# Reading an antibody interface with a GntR-type domain, mutation by mutation

The target was an HTH gntR-type domain-containing protein: MVPTEGNTVPPRYRYEQIADDLAERIASGEFAPGSKLPSRRELIEHYGVTEPVIDRAMQILRIKGITETLPGVGVFVAE

The starting antibody Fv, with its heavy chain (HC) and light chain (LC) each numbered sequentially, was: VH: EVQLQQSGAELVKPGASVKLSCKASGYTFTDYFMHWVKQRPGRGLEWIGRINPYPDKAKYNEKFKSKATLTVDKPSSTAYMQLSSLTSEDSAVYYCAREGDWIDVNFDYWGQGTTLTVSS VL: QAVVTQESALTTSPGETVTLTCRSSTGAVTTSNGANWVQEKPDHLFTGLIGGTSNRLPGVPARFSGSLIGNKAALTITGAQTEDEAIYFCALFYSNLWVFGGGTKLTVL

This is the structural model for those sequences.
């Protein structure tokens, strides 16, 4: 088991925590490469947050290349 | 408040190059794609390309691939478009526009435009 | 390359409903074309209205709606106002290329 503690870390915004959580869920294989991610509504419900918070978290994943958007088709885990 | 401030009008000679700028404020620059669009009178709008400022990686309309080069400067939150080998066909107003929606691509905020005149 | 066609001009009156259309030369417009609507006011003042065919951008008045009607994308203004006088562009996505229409000049008299 790898230790997770260390020095005090700065507070993180909720959207950053959600982006990190989704990135870990993707990395763990919960969502396979090339698979479709849950909808905006499903993510809002899962994390218990507002639409802008989900939008900001998912934009981070997209700009980092962790996800890819196909307009009109959906949002996918990058290959 | 999101703002995209573009550089001033340019008057250049055929064969030259020009570098247009788009300074972003009011949001985290590296979190959003930036698009460039050309407007000529009577010709509507033409999509030039977009850049991902996080890894500084661009995609282009094939028509503009040999004409335009998109870059960013992250410290100044500024996107650039260089246009090369200018001709009169490059005379236009050029806009930067931010892409905002991770699900449905949209052009939510636009710069005020930069007028480029290529004159012999 | 695909051509995107819009009405060149339309006239309406305050309080009326007007619909602008956006046609693709390649066939029926579908949600996969991710239709966008953008408003241009004098002097080169561009504002995004609709993305993803029907999704209103934040701050856009509820009287603006996007849809697919027949084989075209459509922007409907329900209860047009005098400040809605503008040029409206649509944009359609084709795999990796955005193509804009020629714009519709809307006059509100």
């Amino acid at each position: 088991m790898v230790p997770t503690e260390g020095n005090t870390v700065p507070p993180r915004y909720r959207y950053e925590q959600i982006a990190d959580d989704l990135a870990e869920r993707i990395a763990s294989g919960e969502f396979a490469p090339g698979s479709k991610l849950p909808s905006r509504r499903e993510l809002i419900e899962h994390y218990g947050v507002t639409e802008p918070v989900i939008d900001r978290a998912m934009q981070i994943l997209r700009i980092k290349g962790i996800t890819e958007t196909l307009p009109g088709v959906g949002v996918f885990v990058a290959e | 408040e999101v703002q995209l401030q573009q550089s001033g009008a340019e008057l250049v000679k055929p064969g030259a190059s020009v570098k247009l700028s788009c300074k972003a404020s009011g949001y985290t620059f590296t979190d959003y794609f930036m698009h460039w669009v050309k407007q000529r009178p009577g010709r509507g709008l033409e999509w030039i390309g977009r850049i991902n400022p996080y890894p500084d990686k661009a995609k282009y309309n094939e028509k503009f691939k040999s004409k335009a080069t998109l870059t960013v400067d992250k410290p100044s939150s500024t996107a650039y478009m260089q246009l090369s080998s200018l001709t009169s066909e490059d005379s236009a107003v050029y806009y930067c526009a931010r892409e905002g929606d991770w699900i449905d691509v949209n052009f939510d905020y636009w710069g005020q435009g930069t007028t480029l005149t290529v004159s012999s | 390359q695909a051509v995107v066609t819009q009405e060149s001009a339309l006239t309406t009156s305050p309080g009326e409903t007007v619909t602008l259309t956006c046609r693709s030369s390649t066939g029926a417009v579908t949600t996969s074309n991710g239709a966008n609507w953008v408003q241009e006011k004098p002097d080169h003042l561009f504002t995004g209205l609709i993305g993803g065919t029907s999704n209103r951008l934040p701050g856009v008045p509820a009287r603006f709606s996007g849809s697919l009607i027949g084989n075209k994308a459509a922007l409907t203004i329900t209860g047009a106002q005098t400040e809605d006088e503008a040029i409206y562009f649509c944009a359609l996505f084709y795999s990796n290329l955005w193509v804009f229409g020629g714009g519709t000049k809307l006059t509100v008299l």

All structures and binding outcomes here were predicted by computation rather than measured.

## The loops around target Ile63 and Arg40

The first mutant carried HC N52F/I103S. In CDR-H2, HC Asn52 lay against target Ile63 and hydrogen-bonded to its backbone, while HC Ile103 in CDR-H3 rested on target Arg40. Relative to the starting design, which served as the reference, the pair was predicted to strongly disfavor complex formation. The mutant could not be placed reliably on the target. A phenylalanine side chain cannot make asparagine's hydrogen bond, and serine offers little nonpolar surface, so either mutation could have been responsible.

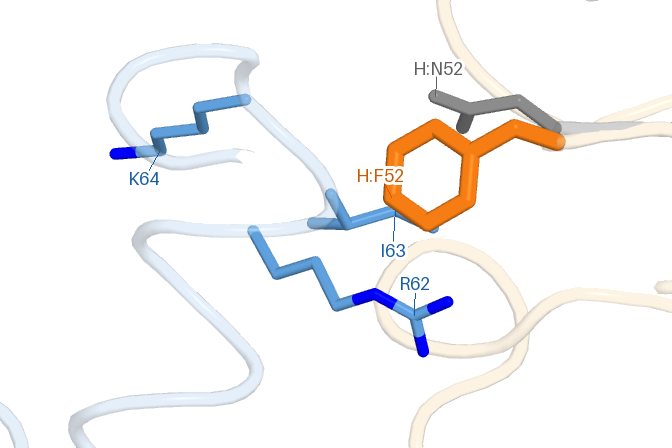
HC N52F laid onto the reference pose near target Arg62, Ile63 and Lys64, with the old side chain in gray, the new one in orange and target residues in blue. Dashes in these pictures mark polar contacts in a single prediction; the text goes by what most predictions agree on, which may be fewer bonds.

HC T30A shortened a CDR-H1 threonine that only grazed target Ile63. Compared with the reference, its predicted binding was judged equivalent, and it was not kept. Alanine made the same marginal contact, suggesting that the threonine hydroxyl contributed little.

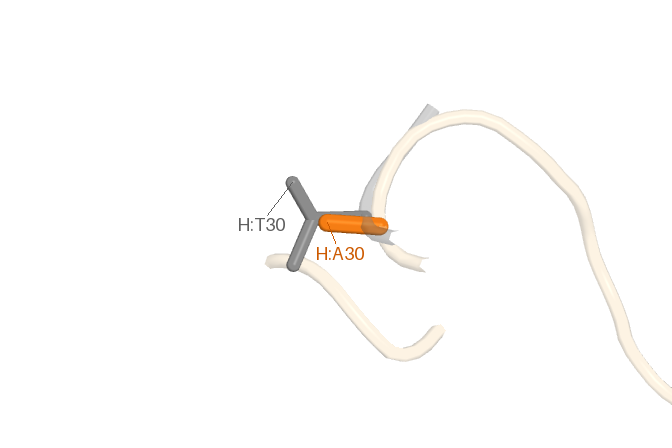
HC T30A, with no target residue close enough to be drawn.

HC Y54V replaced a CDR-H2 tyrosine that lay across target Ile63 and Lys64. With this mutation, the predicted affinity fell. No dependable model of the complex emerged, but a short, branched valine probably could not span the surface that the aromatic ring had covered.

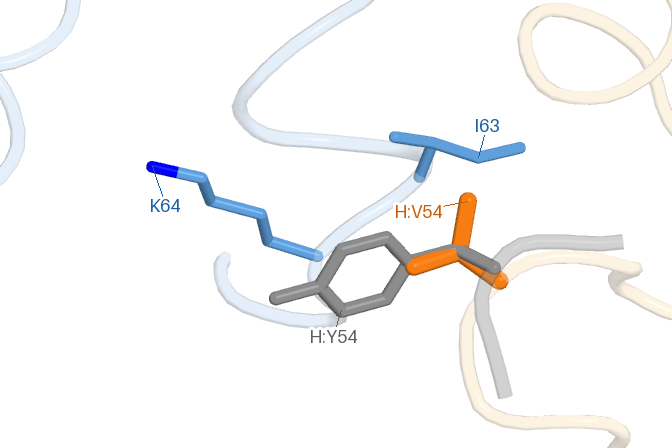
HC Y54V beside target Ile63 and Lys64.

HC I103M put a flexible, unbranched side chain in place of the isoleucine resting on target Arg40. Relative to the reference, it seemed to leave modeled complex formation unaffected, and isoleucine stayed. Methionine preserved the Arg40 contact, while HC Asp101 now sat near the similarly charged target Asp55. Either nonpolar residue could apparently lie along the long arginine side chain.

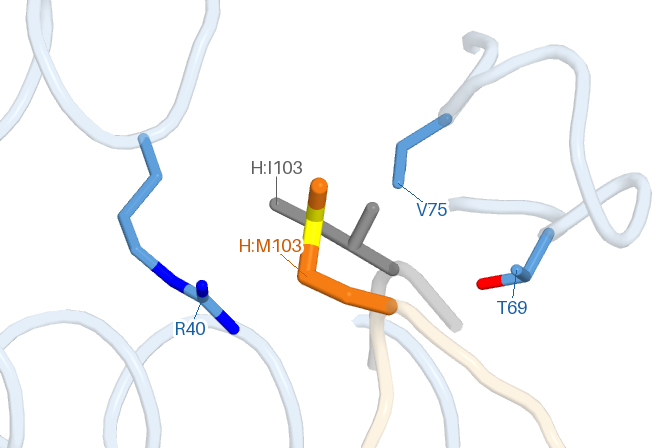
HC I103M with target Arg40, Thr69 and Val75.

HC N52Q added one methylene to the residue that hydrogen-bonded to the backbone of target Ile63. Its computed binding was judged far worse than that of the reference, and no trustworthy bound arrangement was found. Because glutamine retains the amide, the likely problem was reach: a backbone partner has little freedom to move and accommodate a longer side chain. This result also made N52F a plausible cause of the first mutant's loss, without clearing I103S.

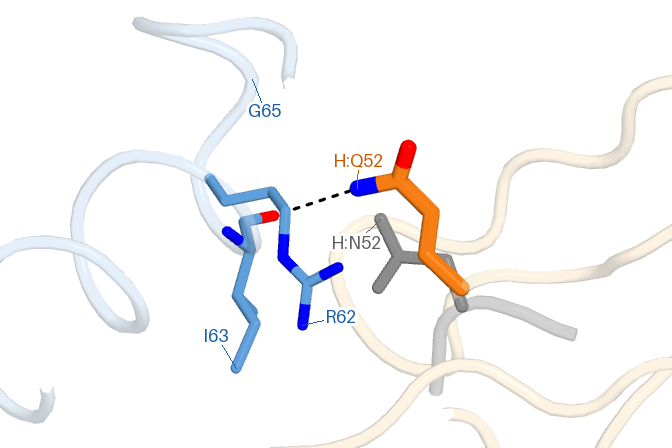
HC N52Q near target Arg62, Ile63 and Gly65.

## CDR-H1 and CDR-H3 along target Gln59, Arg62 and Pro71

HC F33I removed a CDR-H1 aromatic ring that touched target Arg62 and Ile63. The predicted affinity stayed about where it was, and the reference was unchanged. Isoleucine contacted only Ile63, which suggested that neither the ring nor its contact with Arg62 was essential.

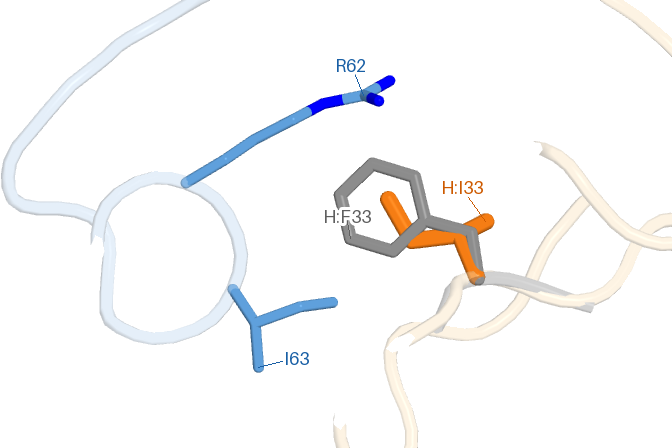
HC F33I beside target Arg62 and Ile63.

HC F33I/G100V combined that mutation with one at a CDR-H3 glycine that lightly brushed target Gln59. Relative to the reference, the pair was predicted to disfavor complex formation, and its position on the target was uncertain. Since F33I alone had been neutral, G100V was the likely cause, by itself or in combination. Glycine fits tight spaces and adopts backbone angles that valine resists, and the loop may have needed either property.

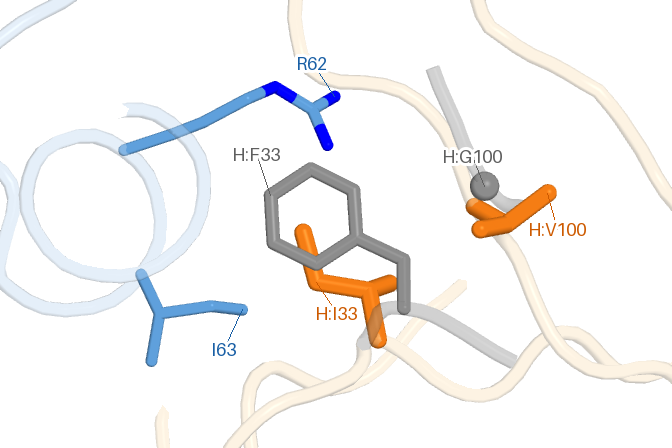
HC F33I/G100V with target Arg62 and Ile63.

HC V105L lengthened a CDR-H3 side chain that sat against target Pro71. Its predicted binding was judged better, and this mutant became the reference. Leucine kept the Pro71 contact and also reached Thr69 on a target strand. The extra carbon probably let it cover more surface without burying any polar group of its own.

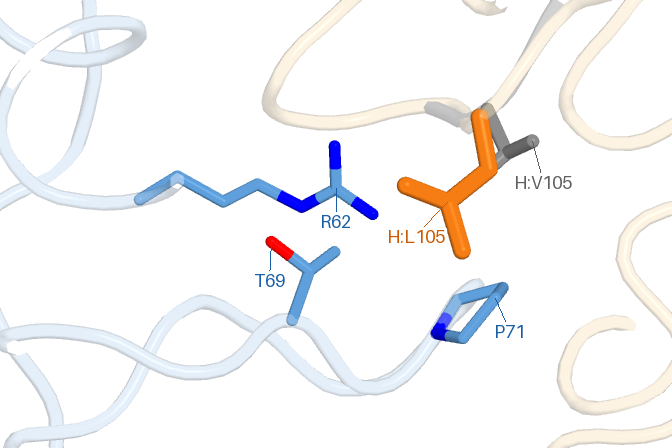
HC V105L with target Arg62, Thr69 and Pro71.

HC Y32L/I103V changed the CDR-H1 tyrosine lying on target Gln59 and trimmed the isoleucine next to target Arg40. With both mutations, the expected affinity held roughly steady, and neither was retained. Each smaller residue kept its predecessor's partner. Elsewhere, HC Trp102 gained packing against target Gln59, and HC Thr28 lost its hydrogen bond to target Arg56. These changes may have been individually minor or may have offset one another.

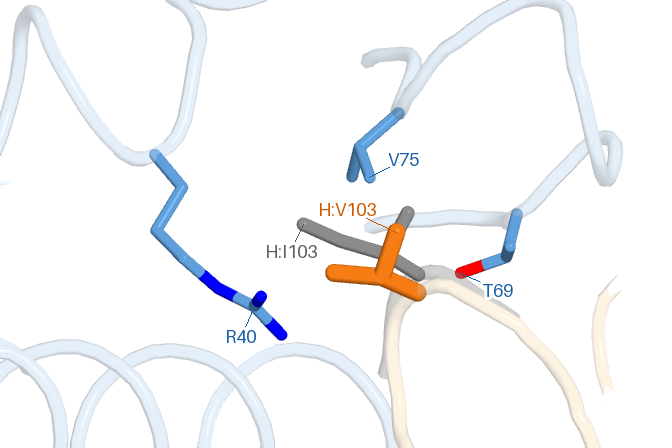
HC I103V near target Arg40, Thr69 and Val75.

HC F33L substituted leucine for the phenylalanine touching target Arg62 and Ile63. Relative to the reference, it was predicted to favor complex formation, and it was carried forward with V105L. Like isoleucine before it, leucine contacted only Ile63, so removing the ring was not a sufficient explanation. This time, however, HC Arg50 was no longer close to target Arg62. Relief of repulsion between those positive charges may have distinguished the two mutants, as may leucine's different branching, although they were also tested in different backgrounds.

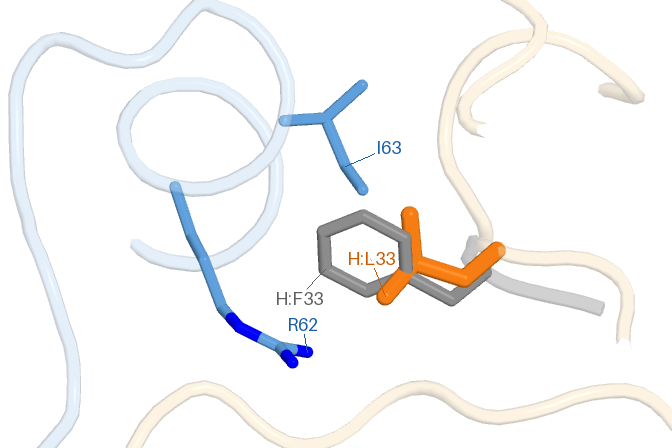
HC F33L beside target Arg62 and Ile63.

## The surfaces at target Asp55, Arg56 and Lys64

HC P55L/W102Y altered two loops. HC Pro55 in CDR-H2 scarcely reached target Ile63. HC Trp102 in CDR-H3 nestled among target Arg40, Asp55, Met58 and Val75, with a hydrogen bond to Asp55 and backbone hydrogen bonds to target Gln59 and Thr69. The mutant's computed binding was judged better, and both mutations joined the reference.

HC Leu55 now leaned on target Lys64, whose hydrocarbon stem can support nonpolar packing. HC Tyr102 kept the packing with target Asp55, Met58 and Val75 and the backbone bond to Thr69, but gave up tryptophan's other interactions. HC Asp101 also came close to target Asp55. The new leucine contact or an easier fit for the smaller ring could have helped, but neither mutation was tested alone.

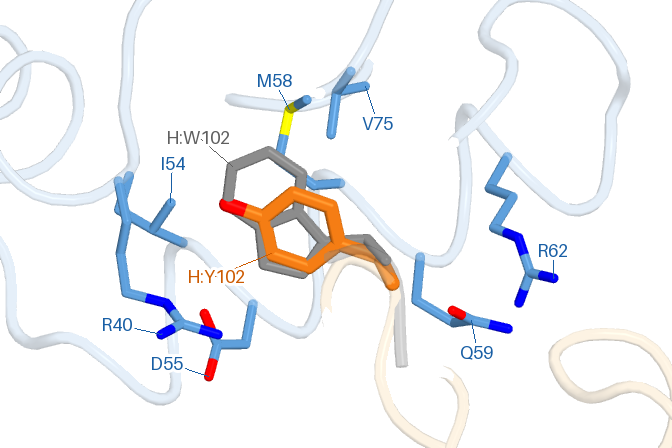
HC W102Y among target Arg40, Asp55, Met58, Gln59 and Val75.

HC T28I replaced the CDR-H1 threonine that hydrogen-bonded to target Arg56. The modeled affinity remained about the same, and threonine was kept. Isoleucine lost the bond and made only glancing contact with Arg56. The bond was probably worth little, perhaps because HC Asp31 already held that arginine in a salt bridge.

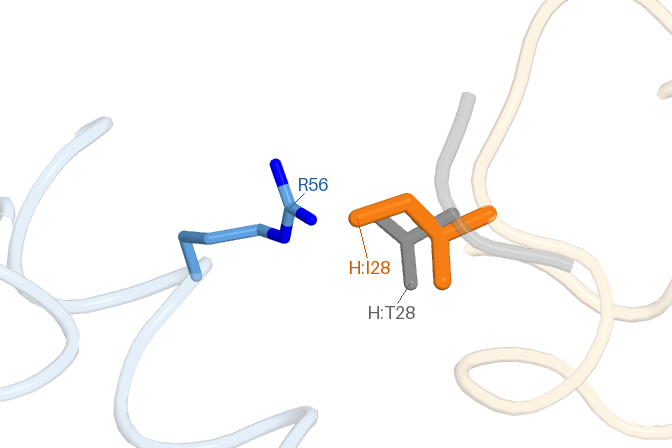
HC T28I next to target Arg56.

HC D101Y exchanged a CDR-H3 aspartate that formed a salt bridge with target Arg40 and lay near the negative charge of target Asp55. Relative to the reference, it was predicted to strongly disfavor complex formation. Tyrosine removed the like-charge pairing and settled against Asp55, but the salt bridge was gone. The attraction to Arg40 apparently mattered much more than the nearby repulsion or the added packing.

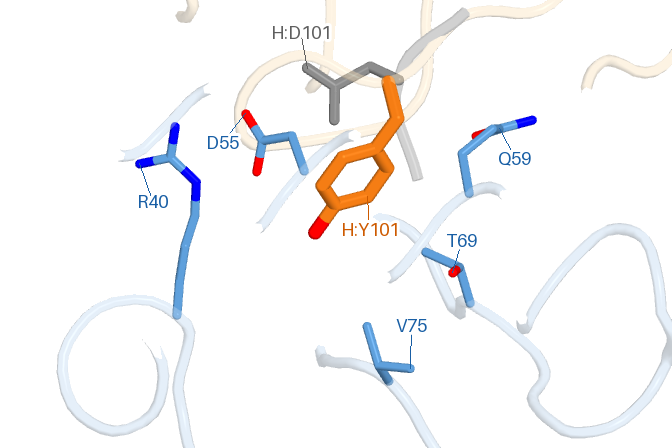
HC D101Y with target Arg40, Asp55, Gln59, Thr69 and Val75.

HC L55T placed a smaller, more polar residue where leucine met target Lys64. Its predicted binding was judged worse than that of the reference. Threonine lost the Lys64 contact and merely skimmed target Ile63, much as the original proline had. This supported a role for leucine's nonpolar reach, though it did not reveal what W102Y had contributed to the earlier pair.

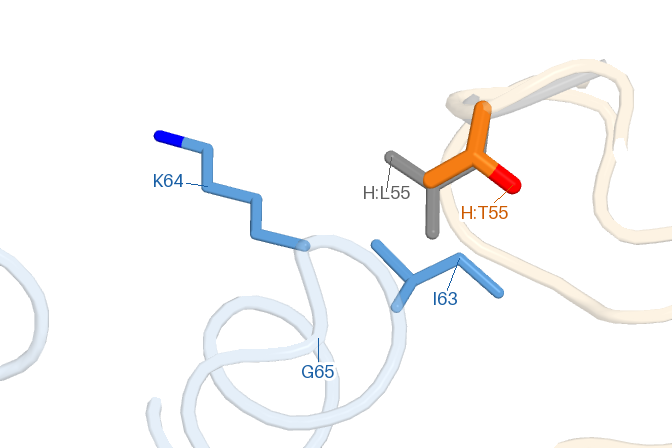
HC L55T near target Ile63, Lys64 and Gly65.

HC I103W introduced a bulky indole in place of the isoleucine on target Arg40. With this mutation, the computed affinity fell. Tryptophan still touched Arg40, added target Met58 and Val75, and hydrogen-bonded to target Asp55, so the contacts alone did not explain the loss. One possibility was crowding, since HC Tyr102 already used those three added partners. That would fit the earlier tolerance of the smaller methionine and valine.

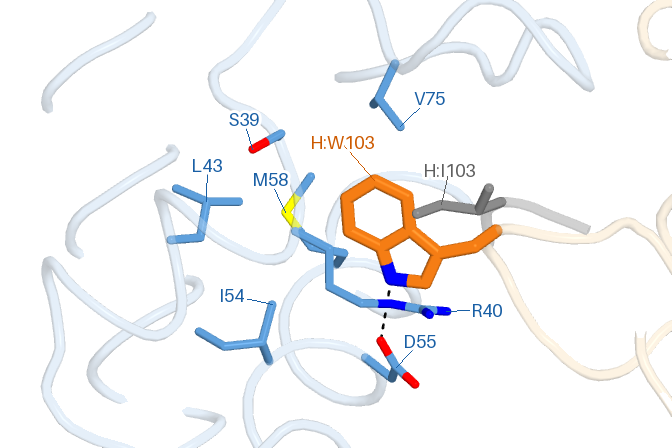
HC I103W among target Arg40, Leu43, Ile54, Asp55, Met58 and Val75.

HC T28R put a long, positively charged side chain where threonine hydrogen-bonded to target Arg56. Relative to the reference, it seemed to leave predicted complex formation unaffected and was not adopted. Arginine formed a salt bridge with target Glu16, but lost the hydrogen bond and brought its own charge close to Arg56. These effects may have canceled, or, as T28I suggested, the position may simply have had little influence.

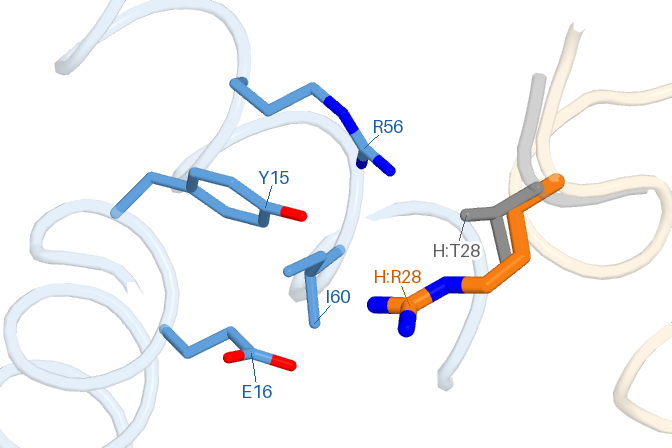
HC T28R with target Tyr15, Glu16, Arg56 and Ile60.

## The interface as a whole

The best design overall carried HC F33L/P55L/W102Y/V105L and an unchanged LC: VH: EVQLQQSGAELVKPGASVKLSCKASGYTFTDYLMHWVKQRPGRGLEWIGRINPYLDKAKYNEKFKSKATLTVDKPSSTAYMQLSSLTSEDSAVYYCAREGDYIDLNFDYWGQGTTLTVSS VL: QAVVTQESALTTSPGETVTLTCRSSTGAVTTSNGANWVQEKPDHLFTGLIGGTSNRLPGVPARFSGSLIGNKAALTITGAQTEDEAIYFCALFYSNLWVFGGGTKLTVL

It was predicted to bind far better than the starting design, and its interface was modeled with confidence.

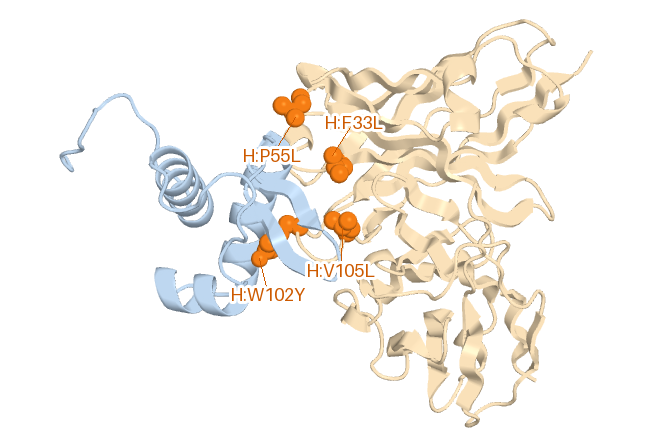
The whole final complex, with the target in pale blue, the binder in pale orange and the side chains that differ from the start as orange spheres.

Around target Ile63 and Lys64, the predictions favored a precise polar contact surrounded by nonpolar packing. That meant asparagine at HC 52 for the backbone hydrogen bond, tyrosine over valine at HC 54, and leucine at HC 33 and HC 55.

In CDR-H3, they favored a negative charge at HC 101 facing target Arg40, a medium-sized nonpolar residue at HC 103, leucine at HC 105 spanning target Thr69 and Pro71, and probably glycine at HC 100. An aromatic ring at HC 102 covered target Met58 and Val75, although tyrosine's advantage over tryptophan was never isolated. The salt bridges from HC Asp31 to target Arg56 and from HC Glu99 to target Arg62 persisted, as did the contact of LC Phe93 with target Pro71, but none was tested by mutation. HC 28 and HC 30 tolerated the replacements tried, as did HC 32 within a double mutant.

The predictions argued against lengthening HC Asn52, shrinking HC Tyr54 or HC Leu55, trading the HC Asp101 salt bridge for packing, and placing tryptophan at HC 103. They favored modest adjustments of nonpolar shape that left the bonds to target Arg40 and the Ile63 backbone intact.